A minibinder against a bacterial DUF2004 domain-containing protein

The binder covered a mixed surface on its target, a bacterial DUF2004 domain-containing protein: several strands and the end of the chain, a loop bearing tyrosines, and a helix with exposed glutamates. Nothing here was measured at the bench, and all structures and binding effects are computed predictions.

The target sequence: MKYKLPYFEEIDLNQLEEYYNVEIENKSHKIGIDLNFKTKKIEAQLFDKVKKIIENIELEDSKNRTYITSDFKDENGDTVKEYLEFHIEELAEELSGIVNFEDKSNSPEKQLLEKLKLGRIGFYPDGKYGTDSFIVFDYIVDRELSDQIIVVNVDKEGKLINLAWES

The starting binder, 76 residues long: MSEERYQRILEELLSEFREFLREVGDPERALEEIYPFIRNFANRANARKERREGGLSLRTMDRFLEELQQYLAEQA

This is the structural model for those sequences.
């Protein structure tokens, strides 16, 4: 079965490649989208879920930013705080072009949080590597200055699994 | 991650995979278990990582897969 998926054109659901990728432009920055499979065949129903996300990237981005800011503001949240602290403590010199460390009205943490942007959407529709994440959204502060990401993990029902600091 | 960190972890991955191959005794069977192998390795690596560094991403696991597939191809 040939499936028409935005950006990827036609994909043969009975002869899957292990990996597909495209790059799109959204609000003046680039987002990578990739599909990852461990099997050669998949049901169209799972691709219907992939298509829905790809068609609604701005909505998904808005939801994810709420998850990220909520973790930062939660006194018991640590993922986003640790990510930001790492950048300030370890990459201050590298970040000096995008963070004003002398700004008394806007902390370095808040400045970096405002720089976070969606850089990649990865789909794992058949559970490659045993992941429960159907979708991962990778957020970055600057692709050239840091390889550290905040990952929003989402299941096949569109429900948040967790946030993670990864690289 | 830094290239230095990646190479250190990759050396550990390859070392464990060689032992896994010895235990299994069959490259085709090892290939059938390659995704769970990578997941289990990543889980152990994340459990012992330094507090001041991020965990292994799925993109890093993709790189591991490519390395192990190349290793197996070179053994043929």
């Amino acid at each position: 079965m040939k499936y028409k998926l935005p950006y990827f054109e036609e994909i043969d659901l009975n002869q899957l490649e292990e990996y597909y990728n495209v790059e799109i432009e959204n609000k003046s920055h680039k987002i990578g989208i990739d599909l990852n499979f461990k099997t050669k065949k998949i049901e169209a129903q799972l691709f219907d879920k992939v298509k829905k996300i790809i068609e609604n990237i701005e909505l998904e981005d808005s939801k994810n930013r709420t998850y990220i800011t909520s973790d930062f503001k939660d006194e018991n949240g640590d993922t986003v705080k640790e990510y930001l602290e790492f950048h300030i403590e370890e990459l201050a010199e590298e970040l000096s072009g995008i963070v004003n460390f002398e700004d008394k009205s806007n902390s370095p943490e808040k400045q970096l949080l405002e720089k976070l942007k969606l850089g990649r959407i990865g789909f794992y529709p058949d559970g490659k590597y045993g992941t429960d994440s159907f979708i991962v959204f990778d957020y970055i502060v600057d692709r050239e200055l840091s390889d550290q990401i905040i990952v929003v993990n989402v299941d096949k029902e569109g429900k948040l699994i967790n946030l993670a600091w990864e690289s | 991650m830094s290239e230095e960190r990646y190479q250190r972890i990759l050396e550990e991955l390859l070392s464990e995979f060689r032992e896994f191959l010895r235990e299994v005794g069959d490259p085709e069977r090892a290939l059938e278990e390659i995704y769970p192998f990578i997941r289990n390795f990543a889980n152990r690596a994340n459990a012992r990582k330094e507090r001041r560094e991020g965990g292994l991403s799925l993109r890093t696991m993709d790189r591991f897969l490519e390395e192990l597939q190349q290793y197996l191809a070179e053994q043929a």

In the starting model, binder Tyr35, Ile38 and Arg39 in the second helix and Leu58, Met61 and Asp62 in the third gathered around target Tyr129. The loop between those helices paired its backbone with the end of the target chain, at Trp165 and Ser167, while binder Arg51 and Arg52 reached the helical glutamates. Each round made one replacement in the working design, meaning the best binder so far, and was judged against it.

Round one changed tyrosine 35 to histidine, and the thing to know is that it weakened the predicted interaction. The tyrosine had hydrogen-bonded to target Glu18 and rested against target Lys38, Lys128 and Tyr129. Histidine kept the packing but lost the bond, and a new backbone hydrogen bond from binder Gly54 to target Gln148 did not compensate. Either the missing bond or the smaller, more polar ring could have been responsible.

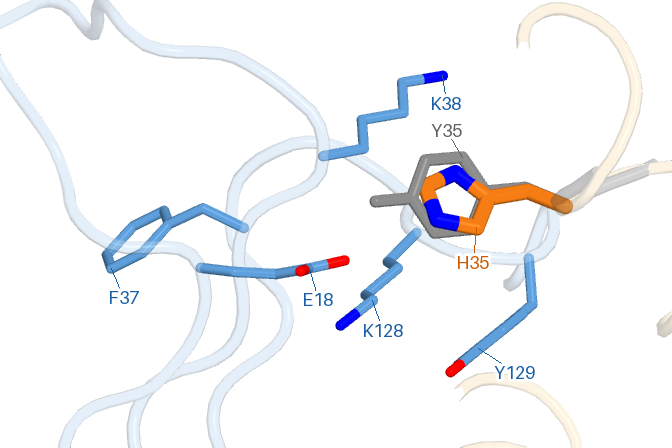
Tyrosine 35 (gray) to histidine (orange), with target Glu18, Phe37, Lys38, Lys128 and Tyr129 in blue. These views use one predicted model apiece and draw its polar contacts as dashes; the text counts only contacts that most of the models share.

Round two changed glutamate 53 to leucine, and the modelled complex was likely far looser than with the working design. This loop glutamate had only grazed target Trp165, whereas leucine settled against target Phe86. Binder Arg39 also gained a hydrogen bond to the backbone of target Gly130. Leucine on an aromatic ring is ordinarily a good match, so the contacts did not explain the loss.

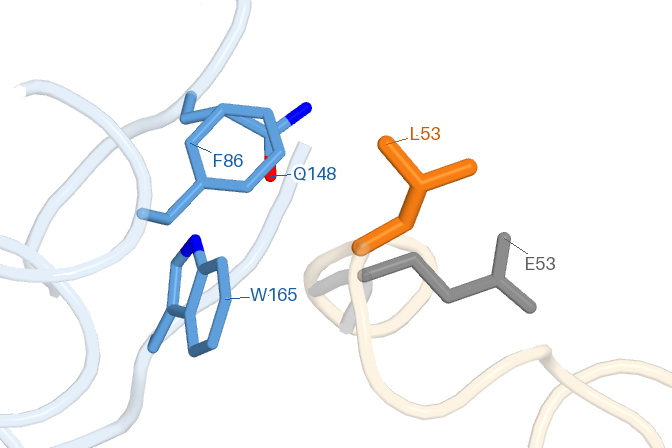
Glutamate 53 to leucine, with target Phe86, Gln148 and Trp165.

In round three, the computed effect of arginine 39 to methionine on binding was strongly detrimental. Both side chains lay against target Tyr129, but only arginine hydrogen-bonded to its backbone. Methionine has no side-chain donor, so it may have kept the bulk without the polar interaction that helped pay for it. Binder Gly54 again bonded to target Gln148, and binder Asp62 gained packing on target Tyr129, to no avail.

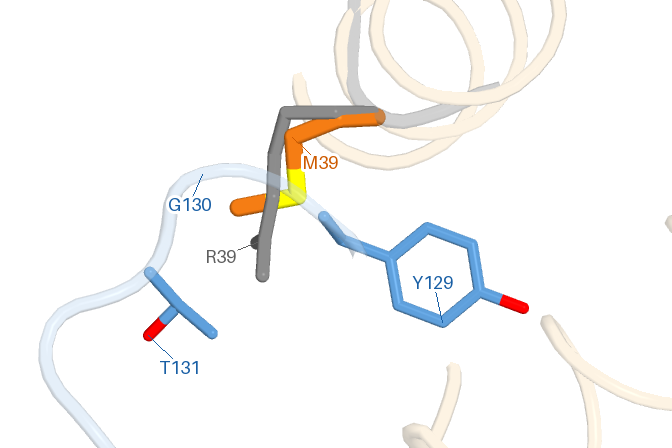
Arginine 39 to methionine, with target Tyr129, Gly130 and Thr131.

Round four, leucine 56 to tryptophan, brought a large loss in predicted affinity. Old and new residues alike only brushed target Glu166 and Ser167. Elsewhere, binder Arg52 lost its salt bridge to target Glu90, while binder Arg39 and Leu58 picked up contacts with target Gly130 and Thr131, respectively. The bulky indole may have disturbed the loop, where its immediate neighbours held the end of the target chain.

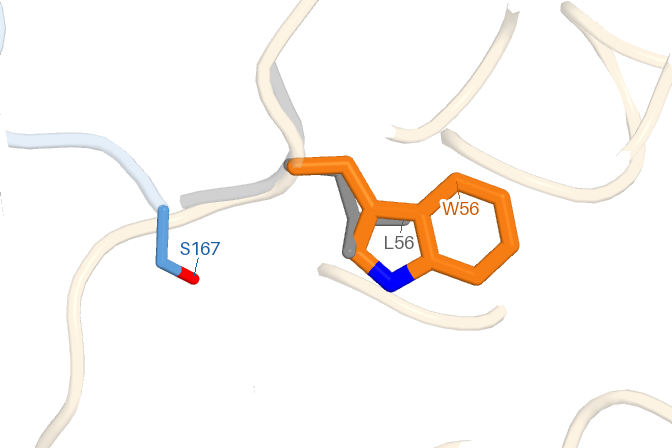
Leucine 56 to tryptophan, with target Ser167.

Round five changed arginine 48 to glutamine, which strengthened the predicted interaction. Neither residue, late in the second helix, made lasting contact with the target, and the only interface change was a lost hydrogen bond between binder Arg5 and target Ser167. The contacts therefore offered no explanation, though removing a charge from an arginine-rich stretch may have eased repulsion within the binder. Gln48 entered the working design.

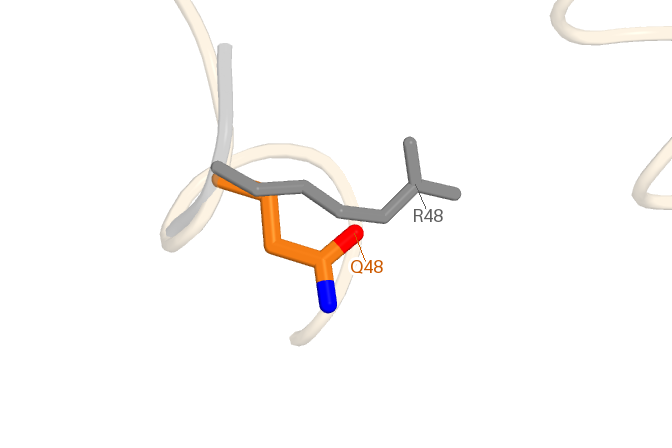
Arginine 48 to glutamine, with no target residue near enough to draw.

With arginine 39 to glycine in round six, the modelled complex was likely tighter than with the working design. Glycine gave up arginine's hydrogen bond and packing, and scarcely met target Tyr129. However, binder Tyr35 now packed against target Glu18, and the salt bridge from binder Arg51 to target Glu82, also seen in the starting model, was regained. Glycine usually costs a helix some stability, but removing the side chain may have let the surrounding surfaces fit better. Gly39 was carried forward with Gln48.

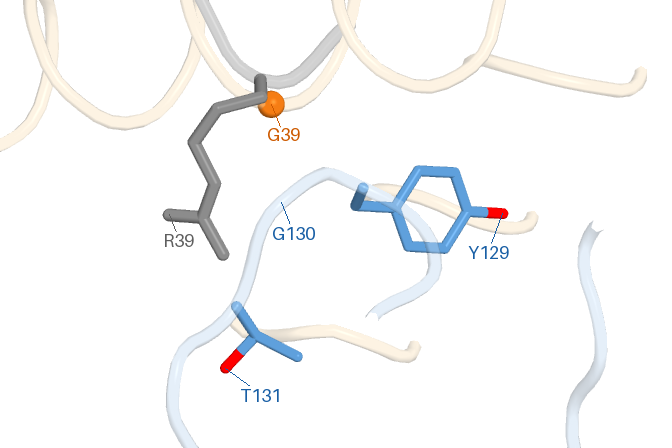
Arginine 39 to glycine, with target Tyr129, Gly130 and Thr131.

In round seven, arginine 5 to methionine had a severely detrimental effect on predicted binding. By then this first-helix arginine only skimmed target Ser167, and methionine made no stable contact. Salt bridges vanished elsewhere, from binder Arg51 to target Glu82 and from binder Arg59 to target Asp34. A positive charge near the target's terminal carboxylate may have helped position the whole binder.

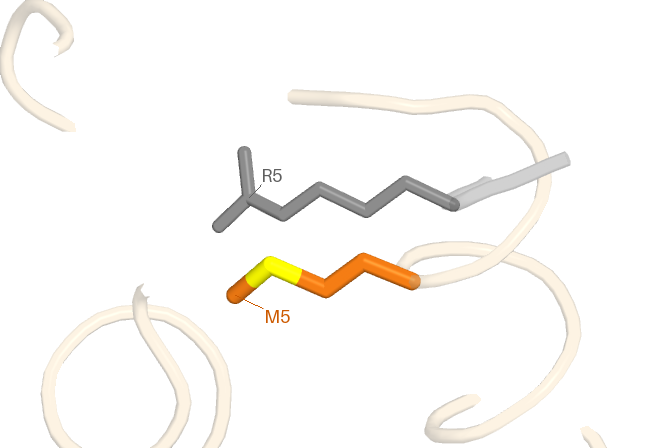
Arginine 5 to methionine, with the old binder laid onto the new pose and no target residue near enough to draw.

Round eight, isoleucine 38 to arginine, gave a large loss in expected affinity. Isoleucine had packed against target Tyr129, a natural pairing of a branched hydrocarbon with an aromatic ring. The variant could not be placed reliably on the target, so its contacts were unknown. A long, charged side chain plausibly did not suit that hydrophobic spot.

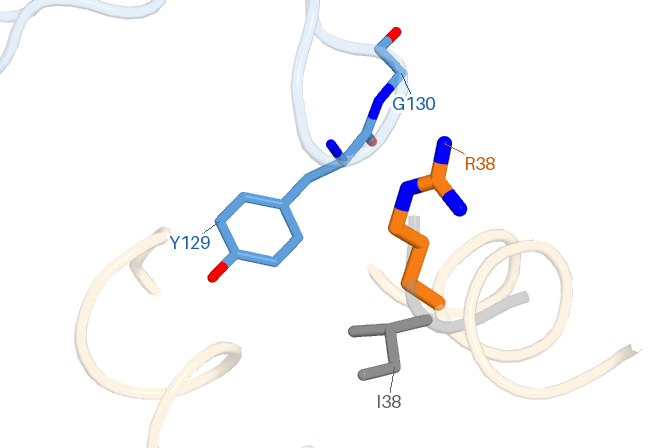
Isoleucine 38 to arginine, with target Tyr129 and Gly130.

Round nine changed isoleucine 9 to leucine, which left the predicted interaction essentially alone. Neither first-helix residue engaged the target, and the two are alike in size and hydrophobicity. Binder Ser57 lost its packing against target Glu166 at no apparent cost. The working design kept isoleucine.

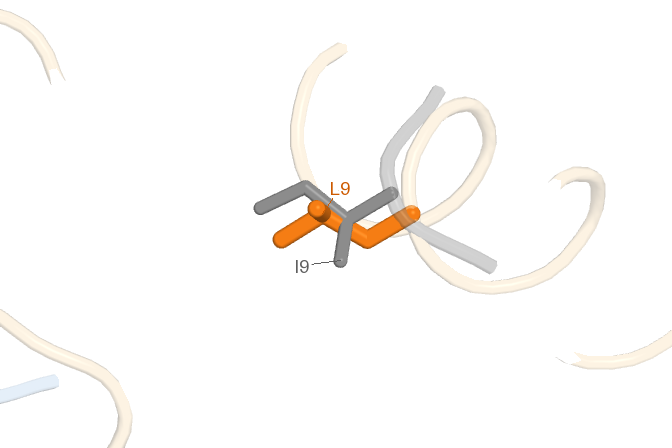
Isoleucine 9 to leucine, with no target residue within drawing range.

With alanine 45 to valine in round ten, the modelled complex was likely about as tight as before. This second-helix position had no persistent target contact with either residue, and the interface was unchanged. The extra bulk seemed tolerated, but it was not adopted.

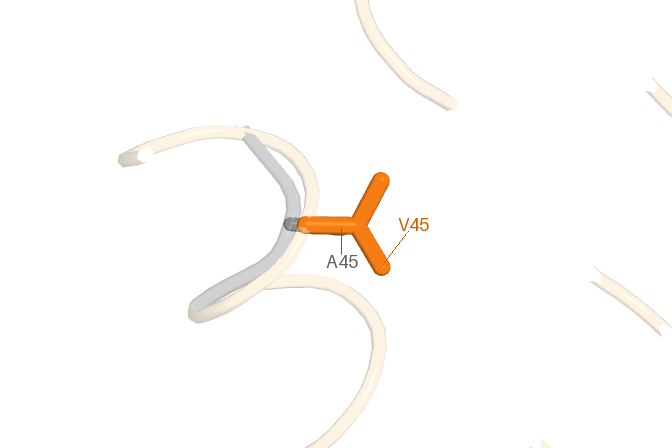
Alanine 45 to valine, with no target residue close enough to show.

In round eleven, the effect of threonine 60 to glutamine on computed binding was detrimental. From the third helix, threonine had hydrogen-bonded to the backbone of target Ser167. Glutamine hardly touched that residue, and binder Met1 and Ser57 also stopped packing against it. Glutamine can form hydrogen bonds, but its amide probably sat too far out to replace threonine's short-reach hydroxyl.

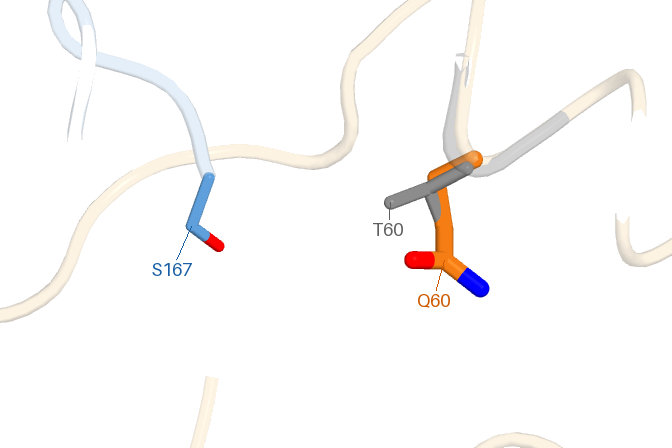
Threonine 60 to glutamine, with target Ser167.

Round twelve, glutamate 28 to proline, produced a loss in predicted affinity. Neither residue held a contact with the target, so the interface gave no reason. Proline restricts the backbone, and placed directly after binder Pro27 it may have strained the start of the second helix.

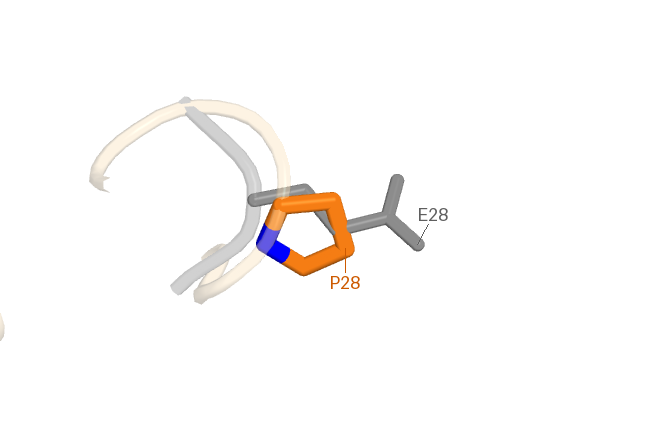
Glutamate 28 to proline, with no target residue near enough to draw.

Round thirteen changed tyrosine 35 to phenylalanine, and the point to note is that it left the predicted interaction much as it was. Phenylalanine lost the hydrogen bond and packing with target Glu18 but still lay against target Lys38, Lys128 and Tyr129. Histidine had lost the same bond in an earlier background and fared worse, which suggested that the larger, less polar ring mattered more than the hydroxyl. Tyrosine stayed in the working design.

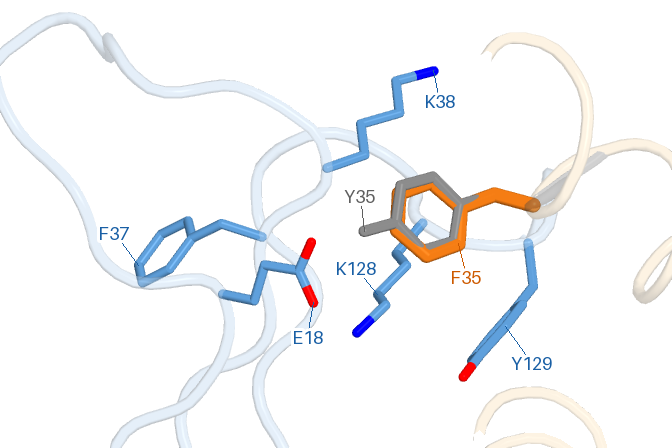
Tyrosine 35 to phenylalanine, with target Glu18, Phe37, Lys38, Lys128 and Tyr129.

With glycine 39 to asparagine in round fourteen, the modelled complex was likely much looser. Where glycine had made almost no contact, asparagine restored packing on target Tyr129 and a hydrogen bond to its backbone, but binder Tyr35 lost its bond and packing with target Glu18. Arginine, methionine and asparagine had all pressed on target Tyr129, and none matched glycine. A side chain here apparently cost more in overall fit than a local hydrogen bond could repay.

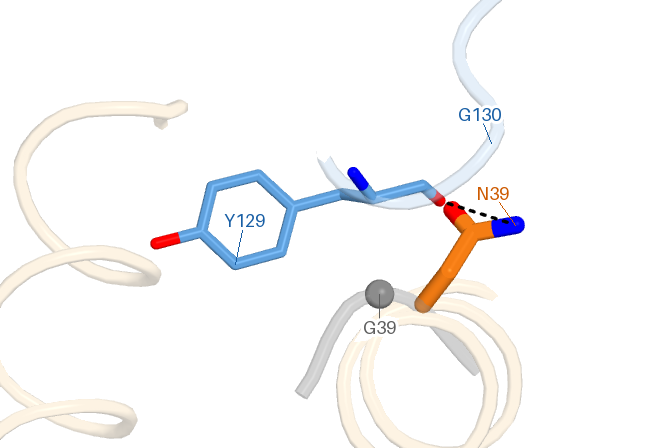
Glycine 39 to asparagine, with target Tyr129 and Gly130.

In round fifteen, the effect of arginine 51 to histidine on predicted binding was neutral. The loop arginine had lain against target Glu82 and formed a salt bridge with it, and histidine made a hydrogen bond instead. A polar partner for that carboxylate seemed sufficient. The working design kept arginine.

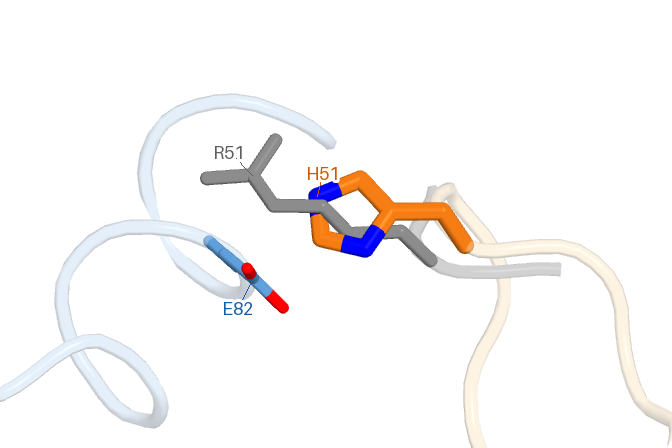
Arginine 51 to histidine, with target Glu82.

The best design overall carried arginine 48 to glutamine and arginine 39 to glycine. It was predicted to bind far better than the starting binder, and its interface was modelled with confidence.

Its sequence: MSEERYQRILEELLSEFREFLREVGDPERALEEIYPFIGNFANRANAQKERREGGLSLRTMDRFLEELQQYLAEQA

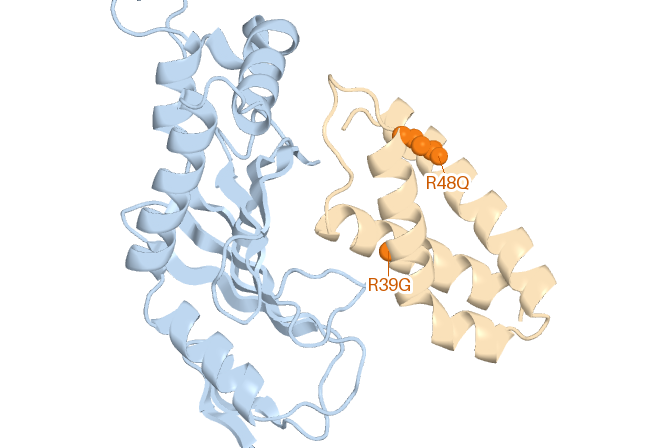
The final complex, with the target in pale blue, the binder in pale orange and the replaced residues, Gly39 and Gln48, as orange spheres.

The predictions favored a binder that surrounded target Tyr129 without crowding it. That meant tyrosine or phenylalanine at binder position 35, hydrophobic isoleucine rather than arginine at 38, and glycine at 39. Binder Leu58 and Met61 added nonpolar packing there and Asp62 a hydrogen bond, although these were never varied. At the end of the target chain, the models relied on backbone pairing by binder Gly55 and Ser57 and preferred the short hydroxyl side chain of Thr60. Binder Arg51, Arg52 and Arg59 met target Glu82, Glu89 and Asp34, respectively, with histidine an acceptable alternative at 51.

Away from the main contacts, the predictions favored glutamine over arginine at binder position 48 and arginine over methionine at 5. They argued against leucine at 53 or tryptophan at 56 in the loop, proline at 28, and filling the space at 39, even where doing so added a contact with the target.